Researcher: How does a nanobody grip a patch made mostly of loops, where glycines and prolines leave few large side chains to hold? The target is a glycoside hydrolase family 19 catalytic domain-containing protein from Cyanophyceae.

Target sequence: MGKTDHGRGPIELSWNYNYGQVGEALGVDLLANPDLVKLDGAIAFQTALWFWMTPQTPKPSCHAVMTGGWMPSPDDVSKGRAPGFGMTINIINGGLECSIPTNDKVRDRVGFYERFTQMLGVSMGENVYCDRMAHY

Starting nanobody: QVQLVESGGGLVQAGGSLRLSCAASGSSISTYQMGWYRQAPGKQRELVAAINPVGKTNYADSVKGRFTISRDNAKNTVYLQMNSLKPGDTAVYYCNLLKFRGNIIPQYWGQGTQVTVSS

Modeller: All structures and binding effects here are computed, not measured. Numbering is sequential along each chain, not an antibody scheme. Initially, the binder's Gln33 in CDR1 and Asn52, Lys56 and Asn58 in CDR2 surround target Met71, while framework Tyr37 and Leu47 meet target Pro74. CDR3 covers target Val77 and Pro83 and reaches the loop from Glu126 to Arg132. This design is our first template, meaning the best so far, on which each step's replacements are made.

Researcher: What does I51L+L98S+N103Y do to the binder?

Modeller: It is predicted to weaken binding greatly. In the template, Leu98 rests against target Val77, Asn103 hydrogen-bonds to target Asp131, and CDR2's Ile51 only grazes target Met71. Serine may sacrifice nonpolar packing, but the variant cannot be placed reliably, so its contacts are unknown.

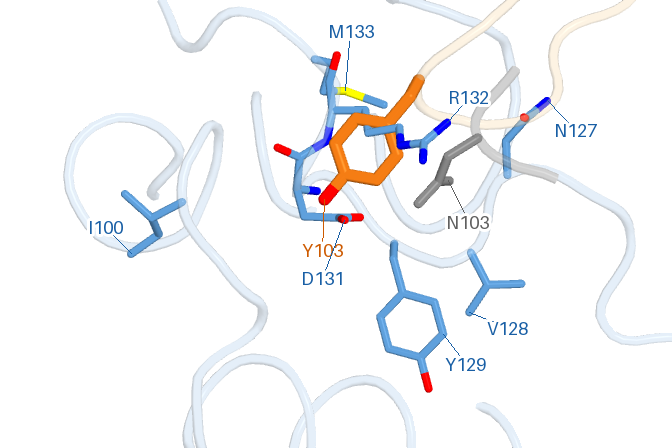
N103Y overlaid on the template's pose near target Asp131 and Arg132, with the old side chain gray, the new one orange and target residues blue. Each close-up shows one of several predicted models, with close polar atoms joined by dashes; the discussion ignores those that don't recur across predictions.

Researcher: And S28T+N103Y+I104P?

Modeller: This is predicted to strengthen binding, and becomes the template. Tyr103 gives up the bond to target Asp131 and lies against Gly80 and Arg132, plausible partners for a flat ring. Binder Phe100 gains a backbone hydrogen bond to target Asn127, while binder Gly102 loses its bond to target Glu126. Neither Thr28 in CDR1 nor Pro104 makes lasting contact, though proline may stiffen CDR3. No replacement earns sole credit, but Tyr103 is evidently tolerable here.

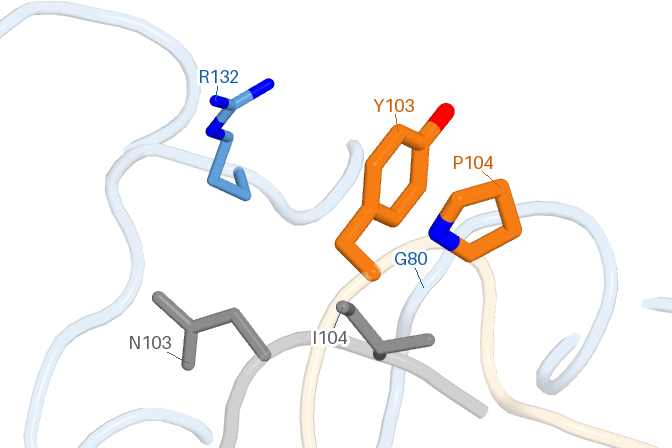
N103Y+I104P beside target Gly80 and Arg132, with the old binder overlaid on the new pose.

Researcher: What about K56N+G102T+Q107L?

Modeller: It is much less likely to bind, by the model, and has no dependable pose. Lys56 lies along target Gly69 and Met71, which shorter asparagine might not reach. In CDR3, Gly102 and Gln107 only brush the target, although losing glycine could restrict the loop.

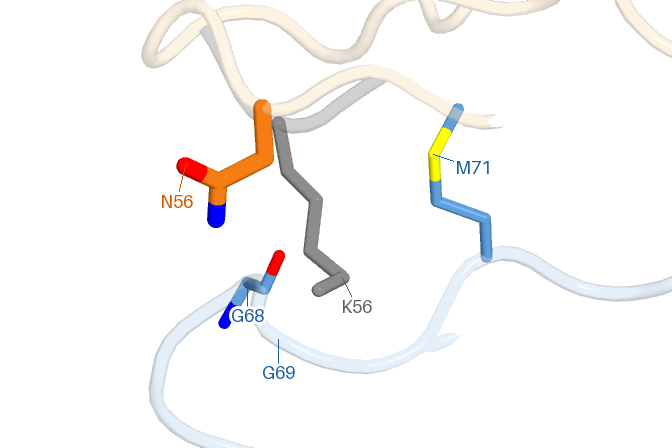
K56N overlaid on the template's pose near target Gly68, Gly69 and Met71.

Researcher: How does Q33I+A50Y+I51F fare?

Modeller: Predicted binding weakens sharply, with no trustworthy placement. Gln33 presses on target Met71, and CDR2's Ala50 and Ile51 sit at its margin. Adding aromatic rings may crowd that region or distort the loop.

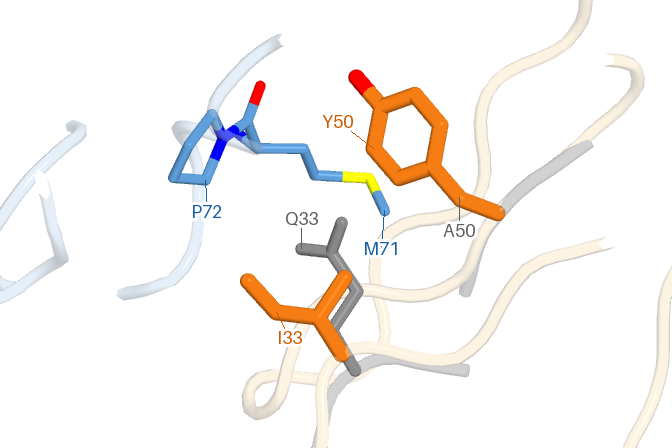
Q33I+A50Y superimposed on the template's pose beside target Met71 and Pro72.

Researcher: What comes of T31S+I51L+F100L?

Modeller: It is more likely to bind, by the model, and all three carry forward. Leu100 keeps contact with target Pro72 and Pro83 and the backbone bond to Asn127, but leaves Ala82. Ser31 in CDR1 makes no consistent contact, and Leu51 still grazes target Met71. Elsewhere, binder Gln33 gains a hydrogen bond to the target's Pro72 backbone, and binder Tyr37 and Leu98 meet target Pro74, though Val54 and Tyr103 lose some packing. Smaller leucine may let the binder settle differently, but its effect is not isolated.

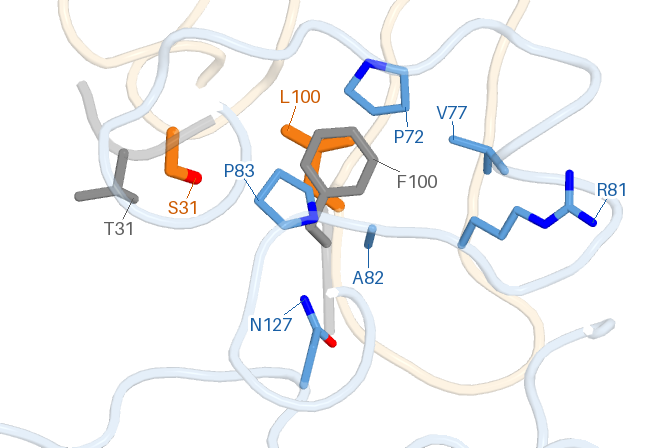
F100L+T31S, with target Pro72, Ala82, Pro83 and Asn127.

Researcher: And the step N96T+G102S+I105A?

Modeller: These CDR3 replacements are predicted to weaken binding severely, leaving the pose uncertain. Ile105 covers target Val77 and Gly80, and alanine offers much less nonpolar surface. Asn96 and Gly102 hardly reach the target but could influence loop shape.

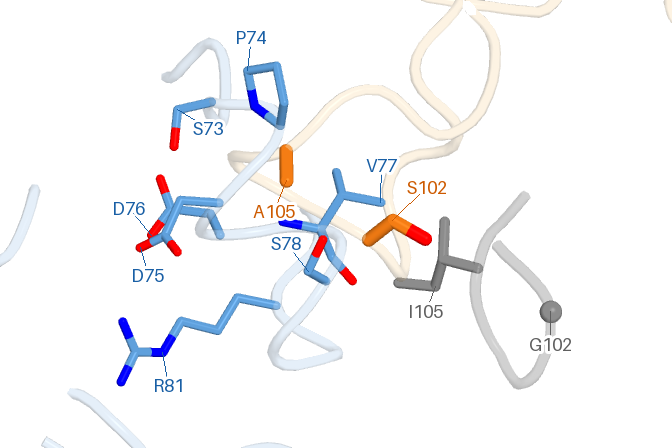
I105A+G102S overlaid on the template's pose near target Pro74, Val77 and Arg81.

Researcher: What happens with Q33L+L51I+Y103D?

Modeller: Binding becomes far less likely, by the model, and no reliable arrangement emerges. Leucine cannot reproduce Gln33's side-chain hydrogen bond to the target's Pro72 backbone. Aspartate removes the ring lying against target Arg132, despite offering a complementary charge. Position 51 simply regains its starting residue.

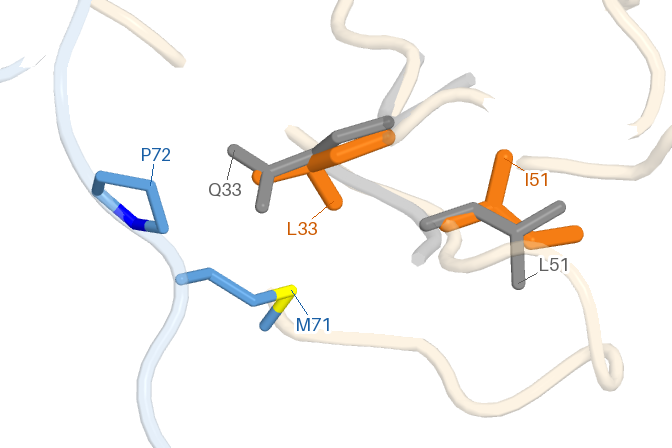
Q33L+L51I laid over the template's pose beside target Met71 and Pro72.

Researcher: How about N52P+L98I+I105L?

Modeller: It is predicted to weaken binding greatly. Pro52 still touches target Met71 but loses asparagine's hydrogen bond to the Gly68 backbone. Ile98 keeps target Val77 and loses Pro74, while binder Lys56 comes away from target Gly69 and Met71. Leu105 adds contact with target Ala82, apparently too little to compensate.

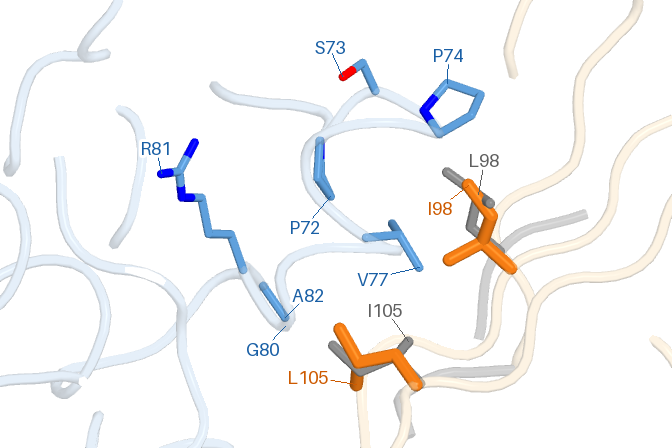
I105L+L98I with target Pro74, Val77, Gly80 and Ala82.

Researcher: What follows from L100F+Y103G+I105P?

Modeller: By the model, this variant is much less likely to bind, and its position is unresolved. Phenylalanine served at 100 in earlier templates, so suspicion falls more on the others. Glycine removes the ring against target Arg132, and proline may bend CDR3 where Ile105 meets target Val77.

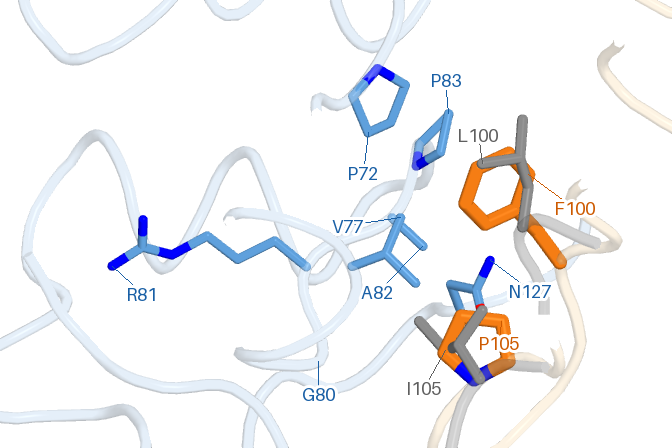
L100F+I105P with target Pro72, Val77, Gly80 and Pro83.

Researcher: And L51V+N52P+Y103D?

Modeller: A large weakening of binding is predicted, without a credible pose. Valine shortens a marginal contact residue, proline removes the amide that bonds to target Gly68, and aspartate replaces the ring on target Arg132. The latter two recur from unfavorable steps, though never alone.

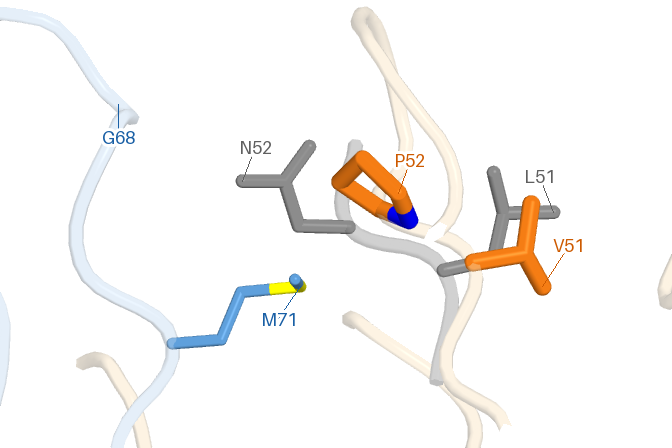
N52P+L51V overlaid on the template's pose near target Gly68 and Met71.

Researcher: Where does T57I+L100I+G102T lead?

Modeller: To much weaker predicted binding. Ile100 retains target Pro83 but loses Pro72 and the backbone bond to Asn127, and binder Arg101 stops packing against target Glu126. CDR2's Ile57 and CDR3's Thr102 remain peripheral, like their predecessors. Isoleucine and threonine both branch next to the backbone, which may disturb CDR3's fit.

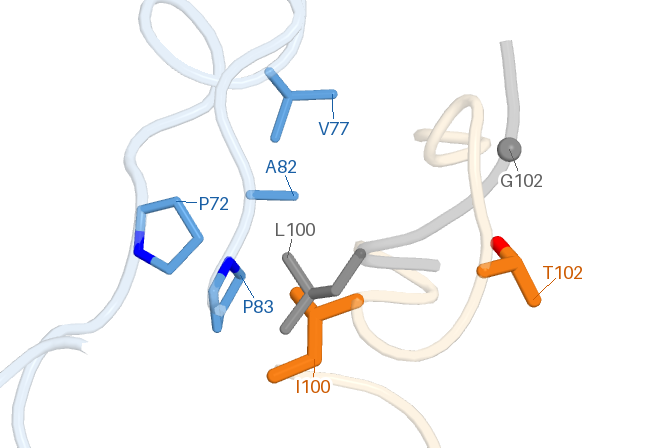
L100I+G102T with target Pro72, Val77, Ala82 and Pro83.

Researcher: What is the effect of K56S+Y103I+I105H?

Modeller: The model makes binding far less likely and cannot settle on a pose. Serine lacks Lys56's reach toward target Met71, isoleucine offers target Arg132 no flat face, and histidine brings polarity where Ile105 meets target Val77. Any of these could contribute.

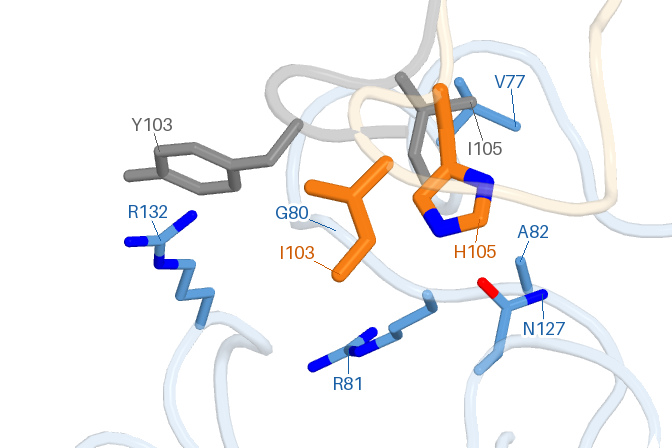
I105H+Y103I superimposed on the template's pose near target Val77, Gly80 and Arg132.

Researcher: And of Q33V+L100Y+I105W?

Modeller: Binding is predicted to weaken steeply, and the new contacts are uncertain. Valine lacks the amide that bonds to target Pro72. Tyrosine and tryptophan may be too bulky where Leu100 and Ile105 fit against target Pro83 and Val77.

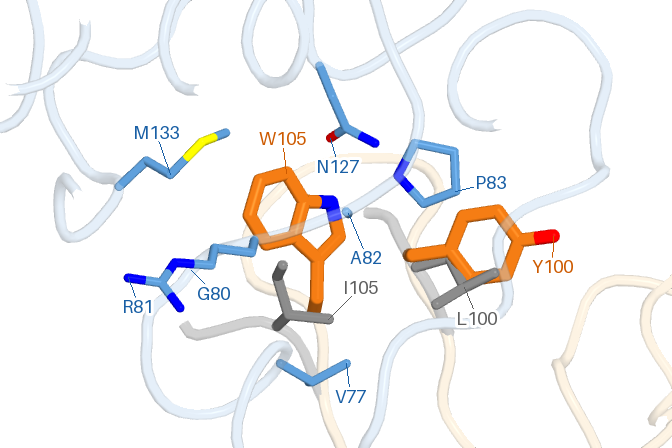
L100Y+I105W overlaid on the template's pose near target Val77, Pro83 and Asn127.

Researcher: How does N52W+K56L+I105V compare?

Modeller: It is far less likely to bind, by the model, with no convincing placement. Tryptophan puts a large ring where Asn52 bonds to the target's Gly68 backbone. Leucine and valine shorten the side chains meeting target Met71 and Val77, respectively, perhaps loosening both regions.

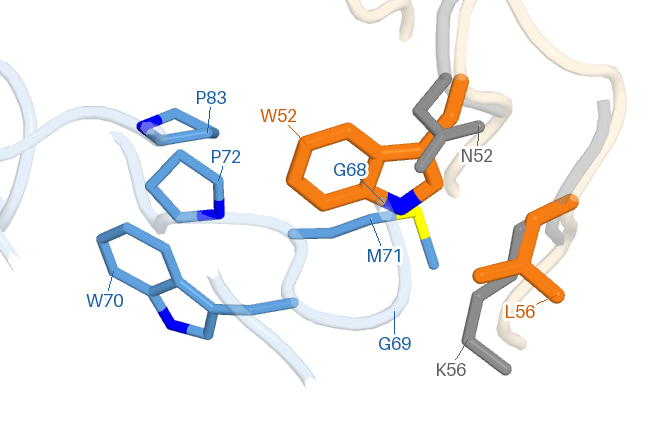
N52W+K56L laid over the template's pose beside target Gly68, Gly69 and Met71.

Researcher: What about N58M+L100A+R101H?

Modeller: It is predicted to weaken binding greatly, and the pose is unclear. Arg101 forms a salt bridge with target Glu126 that shorter, mostly neutral histidine is unlikely to preserve. Alanine probably forfeits Leu100's packing against target Pro72 and Pro83. Asn58 only skims target Met71, so the contacts say little about its replacement.

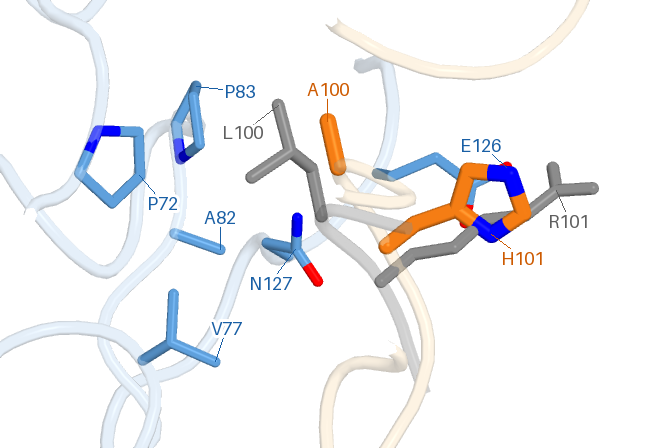
L100A+R101H with target Pro72, Pro83, Glu126 and Asn127.

Researcher: Which design is best overall?

Modeller: The template carrying S28T+T31S+I51L+F100L+N103Y+I104P. It is much more likely to bind than the start, by the model, with moderate confidence in its interface.

Final sequence: QVQLVESGGGLVQAGGSLRLSCAASGSTISSYQMGWYRQAPGKQRELVAALNPVGKTNYADSVKGRFTISRDNAKNTVYLQMNSLKPGDTAVYYCNLLKLRGYPIPQYWGQGTQVTVSS

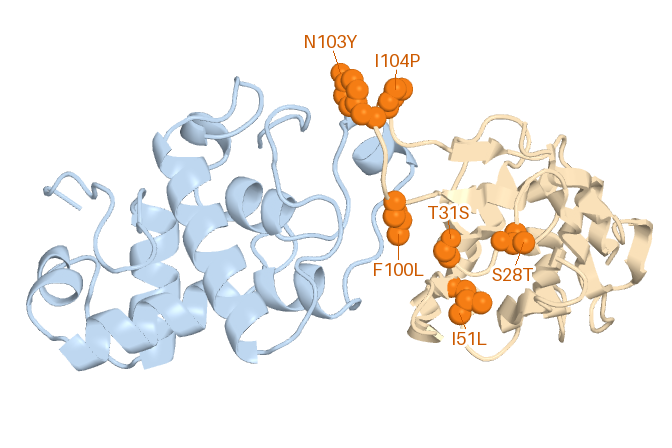
The final complex, with the target pale blue, the binder pale orange and side chains differing from the start as orange spheres.

Researcher: What does this target want from a binder?

Modeller: The predictions favor medium-sized nonpolar side chains on the target's prolines and valine: Leu98 against Pro74 and Val77, Leu100 against Pro72 and Pro83, and Ile105 against Val77. Framework Tyr37 and Trp109 also cover target Pro74.

They favor amides for exposed backbone, with binder Gln33, Asn52 and Gln107 bonding to target Pro72, Gly68 and Pro74, respectively. Binder Lys56 supplies length along target Met71, Arg101 a positive charge for target Glu126, and Tyr103 a ring against target Arg132.

They disfavor combinations that strip the amides at 33 or 52, crowd target Met71, replace binder Gly102, or substantially shrink or enlarge CDR3's aliphatic contacts. Because every step combines replacements, these preferences for individual positions remain inferences.